Client: The target is the YcgL domain-containing protein D6717_12510 from Gammaproteobacteria, possibly just one domain of it: MQCYVYRSSRKADTYVYLPRKDDFSDIPEELMRILGRLEFALEFELTPERRLAQEDPQQVLRSLEERGFHLQMPPQNEAPL

My starting nanobody, numbered sequentially along its chain, is: QVQLVESGGGLVQAGDSLRLSCAASGRTSSTYGAGWFRQALGKEREFVAVINLSGGSTYYTDSVKGRFTISRDNAKNTVYLQMNSLKPEDTAVYYCARSVYNLGDLRGLLALWNYWGQGTQVTVSS

Predicted starting complex, target first:
């Protein structure tokens, strides 16, 4: 499937994957407020075998099918206790 | 992919302690965060506690700090919630959940939790 990747303007190294370009309607409003403006970064064809740097392609496909978006967070974003 | 089963709920009196368990099976290695949520009758589901399954760091909602402790046993794929000094306002259905994201300050967003248990009832009488 075609996949469209957007960069968050407010959260560093945070990306949103969408199944349709510029269609943000499935993203929860509270998440949109946190992410701020989403800037288009790239598009690519996503398959179960596609290697991604930080994400499992099968999980991304499932998220897009079930929720209409996928969130990629920085890999070591731990909250202080 | 990941199945979660809560246990340990029940009816207790104010001041009592209770320990909830959440056993996970399936592809548990793909999950980074484990947490507990609760939903009181007529209210929305709310965040209670989270543990990072790798580093072990924890975070709690203010109303349970100092009374509740989340912990893990990675060998058993099980996460616990030790609930001490229980109050009637702690009465709720408690749900365990897991996320594929390292959530940080997004831990309260229900939409980012990928796997949920069925819930276990905790009732605290005065």
């Amino acid at each position: 499937m075609q996949c469209y990747v957007y960069r968050s303007s407010r959260k560093a190294d945070t990306y949103v994957y969408l199944p349709r370009k510029d269609d943000f309607s499935d993203i929860p409003e509270e998440l949109m407020r946190i992410l701020g403006r989403l800037e288009f970064a790239l598009e690519f064809e996503l398959t179960p075998e596609r290697r991604l740097a930080q994400e499992d392609p099968q999980q991304v496909l499932r998220s897009l099918e079930e929720r209409g978006f996928h969130l990629q967070m920085p890999p070591q974003n731990e909250a202080p206790l | 992919q990941v199945q979660l089963v809560e246990s340990g709920g029940g009816l207790v009196q104010a001041g009592d302690s209770l320990r909830l368990s959440c056993a996970a099976s399936g592809r548990t290695s793909s999950t980074y965060g484990a947490g507990w949520f609760r939903q009181a009758l007529g209210k929305e589901r709310e965040f209670v506690a989270v543990i990072n399954l790798s580093g072990g760091s924890t975070y709690y909602t203010d109303s349970v700090k100092g009374r509740f402790t989340i912990s893990r046993d990675n060998a058993k794929n099980t996460v616990y919630l030790q609930m001490n000094s229980l109050k009637p306002e702690d009465t709720a259905v408690y749900y365990c959940a897991r996320s594929v994201y390292n959530l940080g300050d997004l831990r309260g967003l229900l939409a980012l939790w990928n796997y949920w248990g069925q819930g276990t009832q905790v009732t605290v009488s005065s």

Where does it sit?

Consultant: Its CDR3 covers a largely hydrophobic target patch that includes Leu31, Ile34, Phe69, Leu71 and Met73. Binder Asp105 forms a salt bridge with target Lys11, and Asn52 in CDR2 hydrogen-bonds to target Glu78. Alongside runs a polar target helix carrying Gln59, Arg62, Ser63, Glu66 and Arg67. All structures and binding changes here are computed, and none is confirmed by measurement.

Client: What does Gly55→Arg/Tyr101→Leu do to the binder's affinity?

Consultant: It lowers predicted affinity, so the starting design stays. Gly55 only grazes target Glu78, while Tyr101 in CDR3 rests against target His70 and Leu71. Losing that ring may matter, but the variant has no reliable pose and either mutation could be responsible.

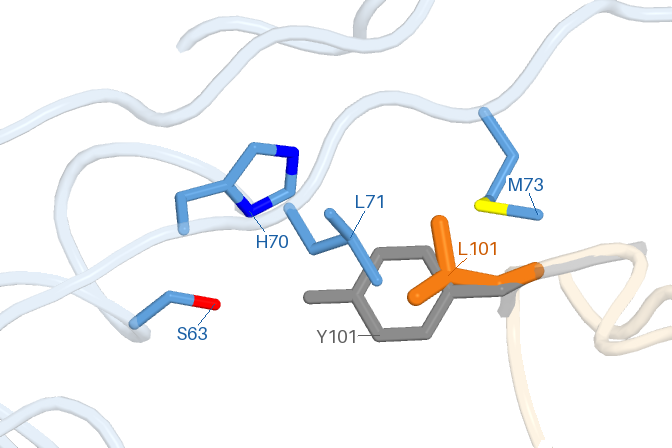
Tyr101→Leu overlaid near target His70 and Leu71, with the old side chain gray, the new one orange and target residues blue. Here and below, any dashes link polar atoms that lie close in one sampled model; the description keeps to bonds found in a majority of the models.

Client: Tell me plainly whether Ser30→Asp/Ser57→Leu/Leu109→His helps or harms binding.

Consultant: It is predicted to harm binding, and is dropped. Both serines are peripheral, whereas Leu109 lies against target Glu30 and Leu31. A polar histidine may suit that spot poorly, though three mutations and an uncertain pose leave the cause open.

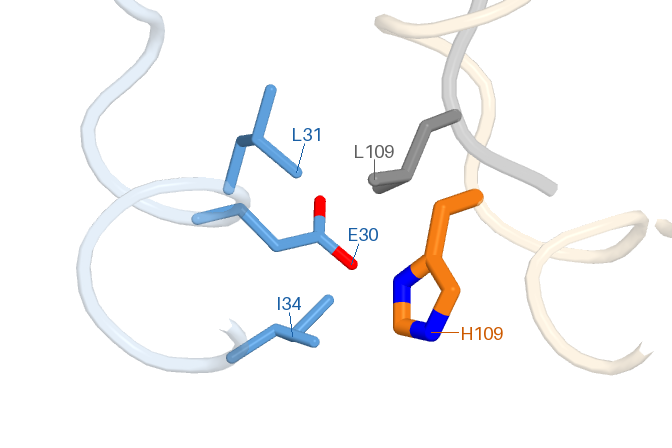
Leu109→His beside target Glu30, Leu31 and Ile34.

Client: How would you classify Asp105→Asn?

Consultant: As affinity-reducing in the predictions, so Asp105 stays. The variant cannot be placed with confidence, but asparagine keeps the size and removes the charge, which suggests the salt bridge to target Lys11 matters.

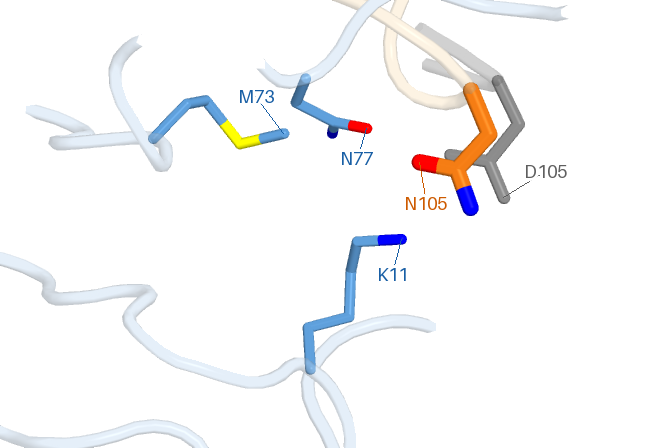
Asp105→Asn overlaid near target Lys11, Met73 and Asn77.

Client: Would Ser57→Lys/Asn114→Lys help or hurt the interaction?

Consultant: It is expected to hurt, and is set aside. Ser57 brushes target Glu78 and Leu81, and Asn114 brushes target Arg67. Lys114 might repel that arginine, but no dependable pose supports the idea.

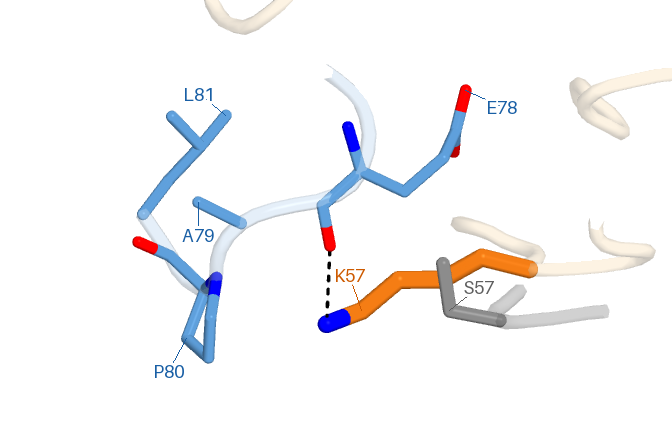
Ser57→Lys beside target Glu78, Ala79, Pro80 and Leu81.

Client: Is Tyr59→Ser/Val100→Phe a stronger binder?

Consultant: Yes, it is predicted to be stronger and becomes the best design so far. Val100 touches target Gln59, whereas the larger Phe100 lies against Glu66 and Arg67, whose long side chains can support a ring. Binder position 59 stays marginal. Binder Ser30 gains contacts with target Gln59 and Arg62, and Tyr101 hydrogen-bonds to the target's Phe69 backbone. Phe100 is the likelier cause, though it is not isolated.

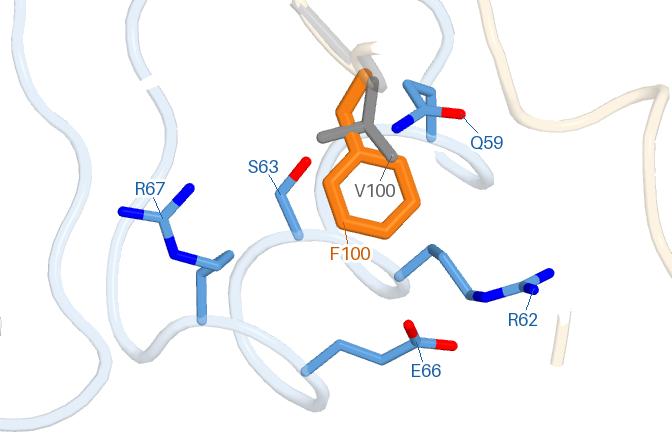
Val100→Phe overlaid near target Gln59, Arg62, Glu66 and Arg67.

Client: What does Ser30→Pro do to affinity?

Consultant: It lowers computed affinity and is not kept. Ser30, in CDR1, touches target Arg62 and hydrogen-bonds through its backbone to Gln59. Proline restricts the backbone and lacks an amide hydrogen, which could disturb that arrangement, although the new pose is unresolved.

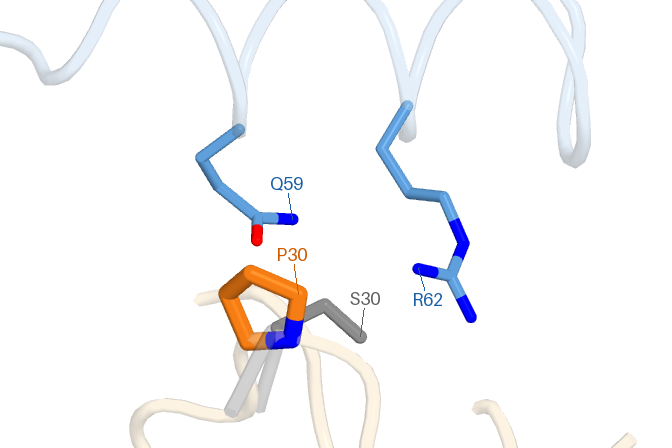
Ser30→Pro overlaid near target Gln59 and Arg62.

Client: Does Arg27→Asp help or harm binding?

Consultant: It harms predicted binding greatly, so Arg27 stays. This CDR1 arginine lies against target Arg62 despite their like charges, so an acid might seem attractive. Yet no convincing pose emerges. Perhaps the long side chain's packing or its support of the loop outweighs the repulsion.

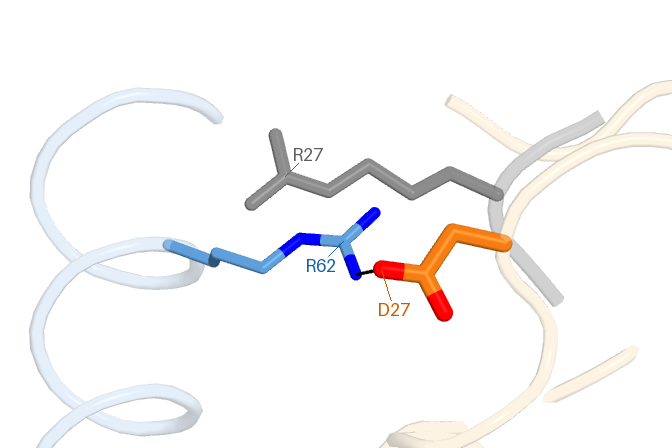
Arg27→Asp beside target Arg62.

Client: How would you classify Arg27→Gln/Tyr115→His?

Consultant: As affinity-reducing, by prediction, and it is dropped. It replaces both the arginine touching target Arg62 and the CDR3 tyrosine that hydrogen-bonds to target Glu66. The shorter histidine may not reach, but with the pose uncertain I cannot separate the two.

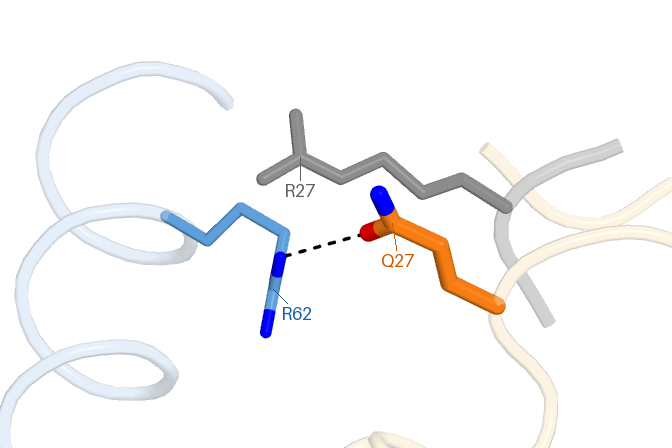
Arg27→Gln beside target Arg62.

Client: Would Ser30→Arg help or hurt?

Consultant: It is predicted to hurt badly, so Ser30 stays. The serine sits against target Gln59 and Arg62, and another positive charge there could be repelled. That is an inference, since the variant has no trustworthy placement.

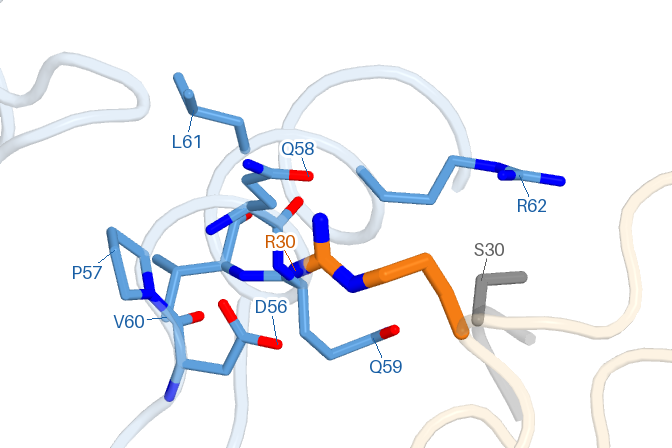
Ser30→Arg overlaid near target Gln58, Gln59 and Arg62.

Client: Is Phe100→Tyr/Tyr115→Pro a stronger binder?

Consultant: No, it is modelled as weaker and is discarded. Tyr100 keeps the packing on target Arg67 but not Glu66, and Pro115 gives up the hydrogen bond to Glu66. Binder Ser30 and Ala111 also lose backbone hydrogen bonds. Tyr101 gains a bond to target Arg67, apparently too little to compensate.

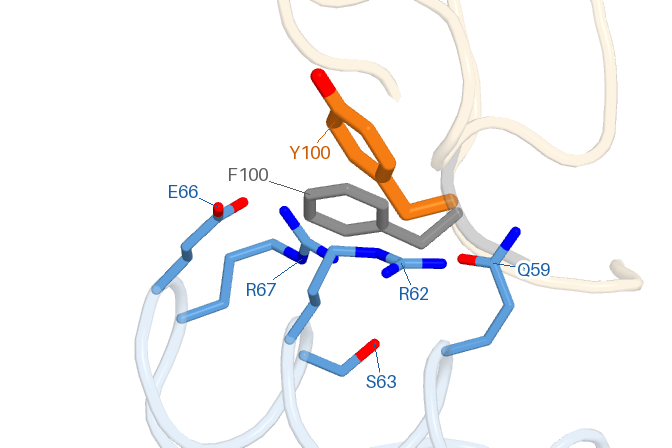
Phe100→Tyr beside target Arg62, Glu66 and Arg67.

Client: What does Tyr101→Trp do to affinity?

Consultant: It raises predicted affinity, giving a new best design so far. Tryptophan keeps tyrosine's packing on target Phe69, His70 and Leu71 and extends it to Ser63 and Arg67. Hydrogen bonds to Ser63 and His70 replace the one to the Phe69 backbone. The broader ring seems to fill this site better, even though binder Leu109 and Leu112 each lose a contact.

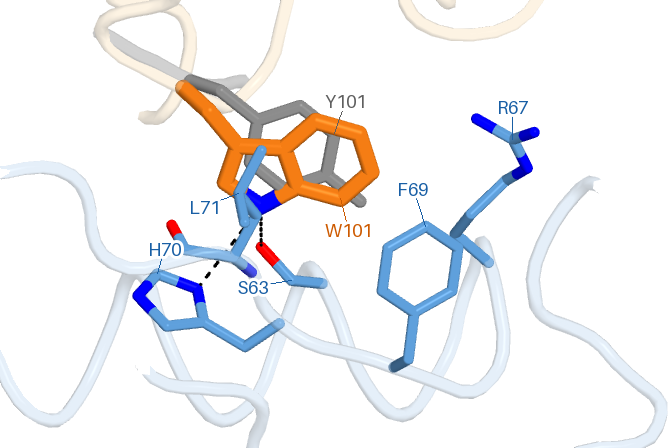
Tyr101→Trp among target Ser63, Arg67, Phe69, His70 and Leu71.

Client: Tell me plainly whether Thr31→Val/Phe100→Val/Leu112→Ile helps or harms.

Consultant: It does major harm to predicted binding and is dropped. Thr31 skims target Gln59, and Leu112 touches target Leu31. Phe100 now spans target Arg62, Ser63, Glu66 and Arg67, which valine is probably too small to cover. The pose is unreliable, however, and the other mutations may contribute.

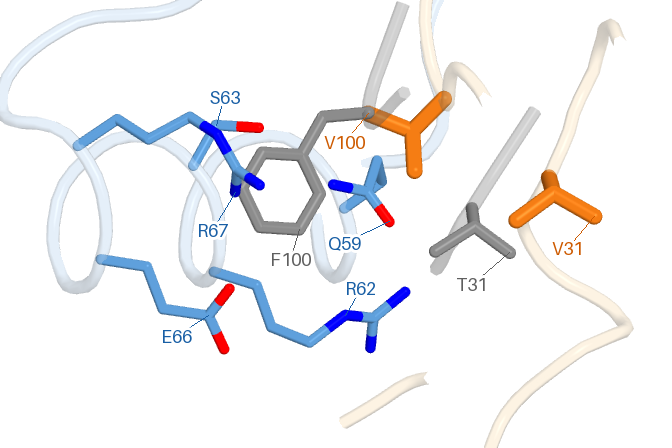
Phe100→Val and Thr31→Val near target Gln59, Arg62, Glu66 and Arg67.

Client: How would you classify Leu106→Tyr?

Consultant: As strongly affinity-reducing in the model, so Leu106 stays. It nestles among target Lys11, Ile34 and Met73. The variant finds no clear pose; a rigid ring with a hydroxyl is plausibly too bulky or polar there.

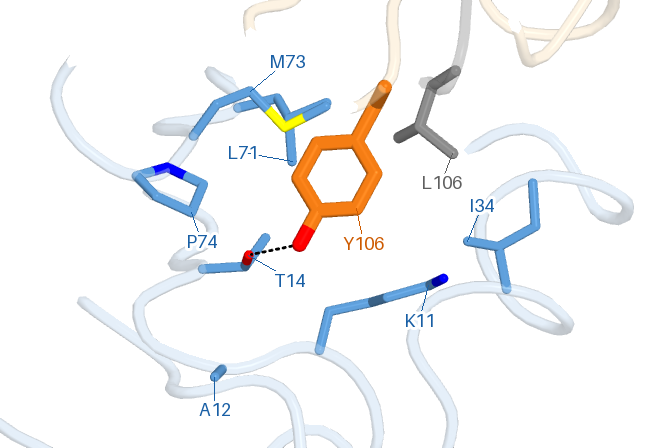
Leu106→Tyr among target Lys11, Ile34 and Met73.

Client: Would Arg27→Pro/Tyr32→Phe/Leu112→Phe help or hurt?

Consultant: It is expected to hurt severely, and is not kept. Arg27 has packing and a backbone hydrogen bond with target Arg62, Tyr32 grazes Gln59, and Leu112 meets Leu31. Proline could distort CDR1, or Phe112 could crowd the patch; without a settled pose, I cannot say which.

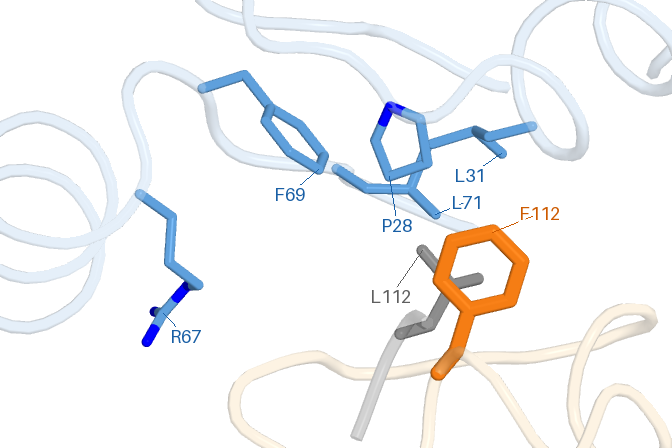
Leu112→Phe near target Pro28, Leu31 and Phe69.

Client: Is Asn102→Ile/Leu112→Ile a stronger binder?

Consultant: No, it is predicted to be much weaker and is discarded. Asn102 lies against target Gln76, a polar neighbour for isoleucine, while branching near the backbone at 112 may alter the fit against target Leu31. The pose is doubtful, and neither mutation is isolated.

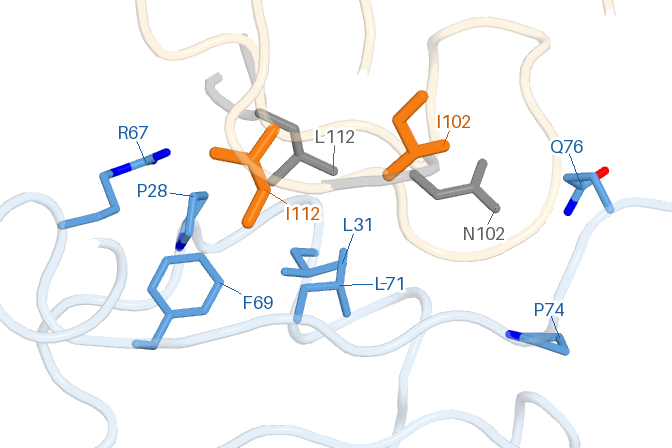
Asn102→Ile/Leu112→Ile overlaid near target Gln76 and Leu31.

Client: What does Asp105→Asn do with Phe100 and Trp101 in place?

Consultant: It lowers predicted affinity here too, so Asp105 stays. This time the pose holds, and a hydrogen bond to target Lys11 replaces the salt bridge. A neutral partner appears to be a poorer match for the lysine.

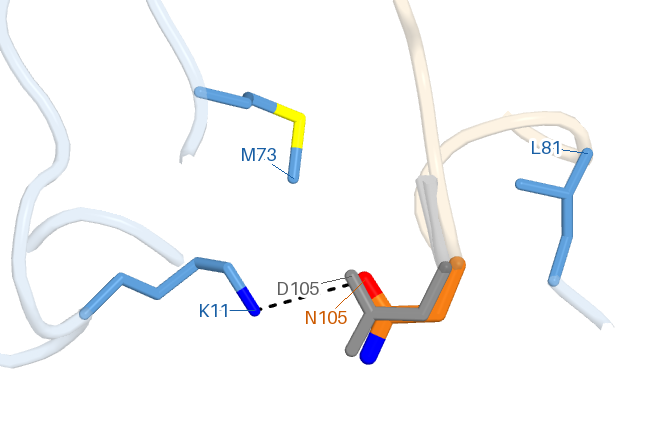
Asp105→Asn near target Lys11, Met73 and Leu81.

Client: Does Tyr32→Lys/Ser57→Tyr/Arg107→Val help or harm?

Consultant: It helps, by prediction, and becomes the best design so far. Lys32 packs against target Gln59, which tyrosine only grazed. Position 57 trades a faint contact with target Glu78 for faint ones with Gln76, Asn77 and Ala79, while 107 has no lasting contact either way. Binder Leu109 regains target Leu31, and Asn114 settles against Arg67. These small gains may add up, but no single mutation earns the credit.

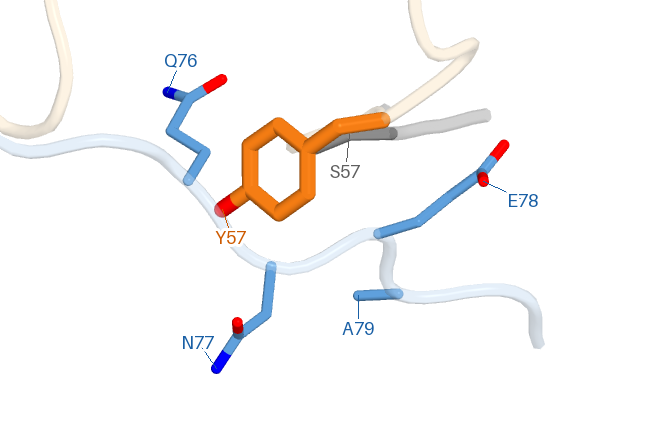
Ser57→Tyr beside target Gln76, Asn77, Glu78 and Ala79.

Client: How would you classify Ser30→Trp/Gly33→Asn?

Consultant: As affinity-enhancing in the predictions, making it the best design so far. Ser30 by now only skims target Gln59 and Arg62; Trp30 packs on both and makes a backbone hydrogen bond to Gln59. Asn33 hydrogen-bonds to target Gln76, where glycine had no lasting contact. The like-charge encounter between binder Arg27 and target Arg62 also disappears. Either mutation may help, and Arg30's earlier result now looks more like a matter of charge than size.

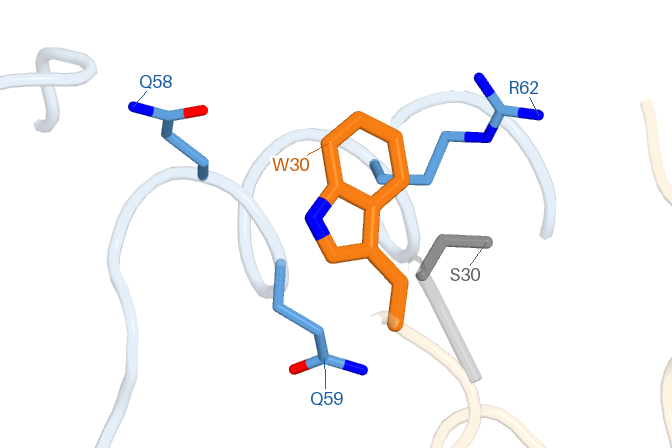
Ser30→Trp beside target Gln58, Gln59 and Arg62.

Client: Would Tyr57→Ser/Asp105→Asn help or hurt?

Consultant: It is predicted to hurt, and is dropped. Tyr57 now lies along target Gln76, Asn77 and Glu78, and serine loses that contact. Asn105 again reduces the salt bridge with target Lys11 to a hydrogen bond. Binder Lys32 also loses a salt bridge to target Glu55, and Arg27 approaches target Arg62 again. A hydrogen bond gained between Trp101 and target Ser63 apparently cannot offset all this.

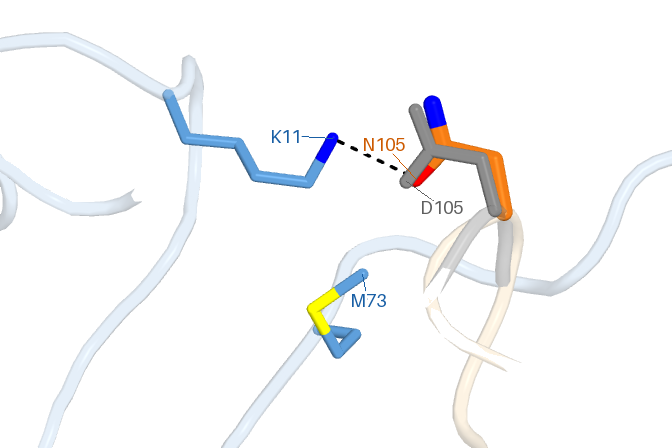
Asp105→Asn beside target Lys11 and Met73.

Client: Which design comes out best overall?

Consultant: The one carrying Ser30→Trp/Tyr32→Lys/Gly33→Asn/Ser57→Tyr/Tyr59→Ser/Val100→Phe/Tyr101→Trp/Arg107→Val. It has a confidently modelled interface and far better predicted binding than the start: QVQLVESGGGLVQAGDSLRLSCAASGRTSWTKNAGWFRQALGKEREFVAVINLSGGYTSYTDSVKGRFTISRDNAKNTVYLQMNSLKPEDTAVYYCARSFWNLGDLVGLLALWNYWGQGTQVTVSS

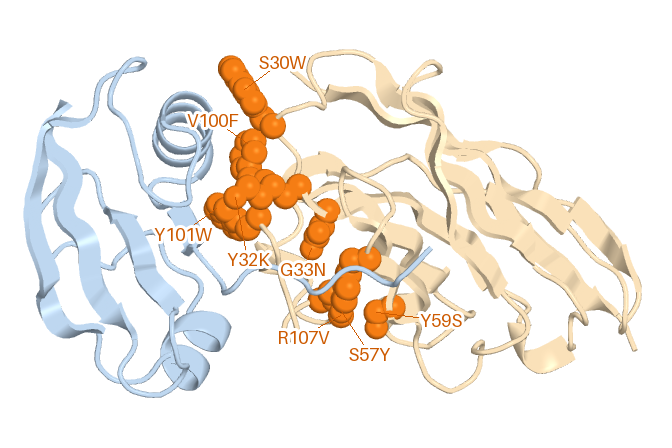
The final complex, with the target pale blue, the binder pale orange and side chains that differ from the start as orange spheres.

Client: So what does this target want from a binder?

Consultant: The predictions favor aromatic rings along its polar helix: Trp30 against target Gln59 and Arg62, Phe100 from Arg62 to Arg67, and Trp101 reaching on to Phe69, His70 and Leu71. Of these, only Trp101 is supported by a single mutation. They favor binder leucines at 106, 109 and 112 on the hydrophobic patch around target Leu31, Ile34 and Met73, and a negative charge at 105 facing target Lys11.

Around the rim, the favored design pairs Lys32 with target Glu55, Asn33 and Asn102 with Gln76, Asn52 and Ser54 with Glu78, and Tyr115 with Glu66, while Tyr57 covers the Gln76 to Glu78 loop.

The predictions argue against neutralizing binder Asp105, or placing tyrosine at 106, aspartate at 27, or proline or arginine at 30. Shrinking the rings at 100 and 101 or replacing Leu109 or Leu112 also looks unfavorable, though that evidence comes only from combined mutations.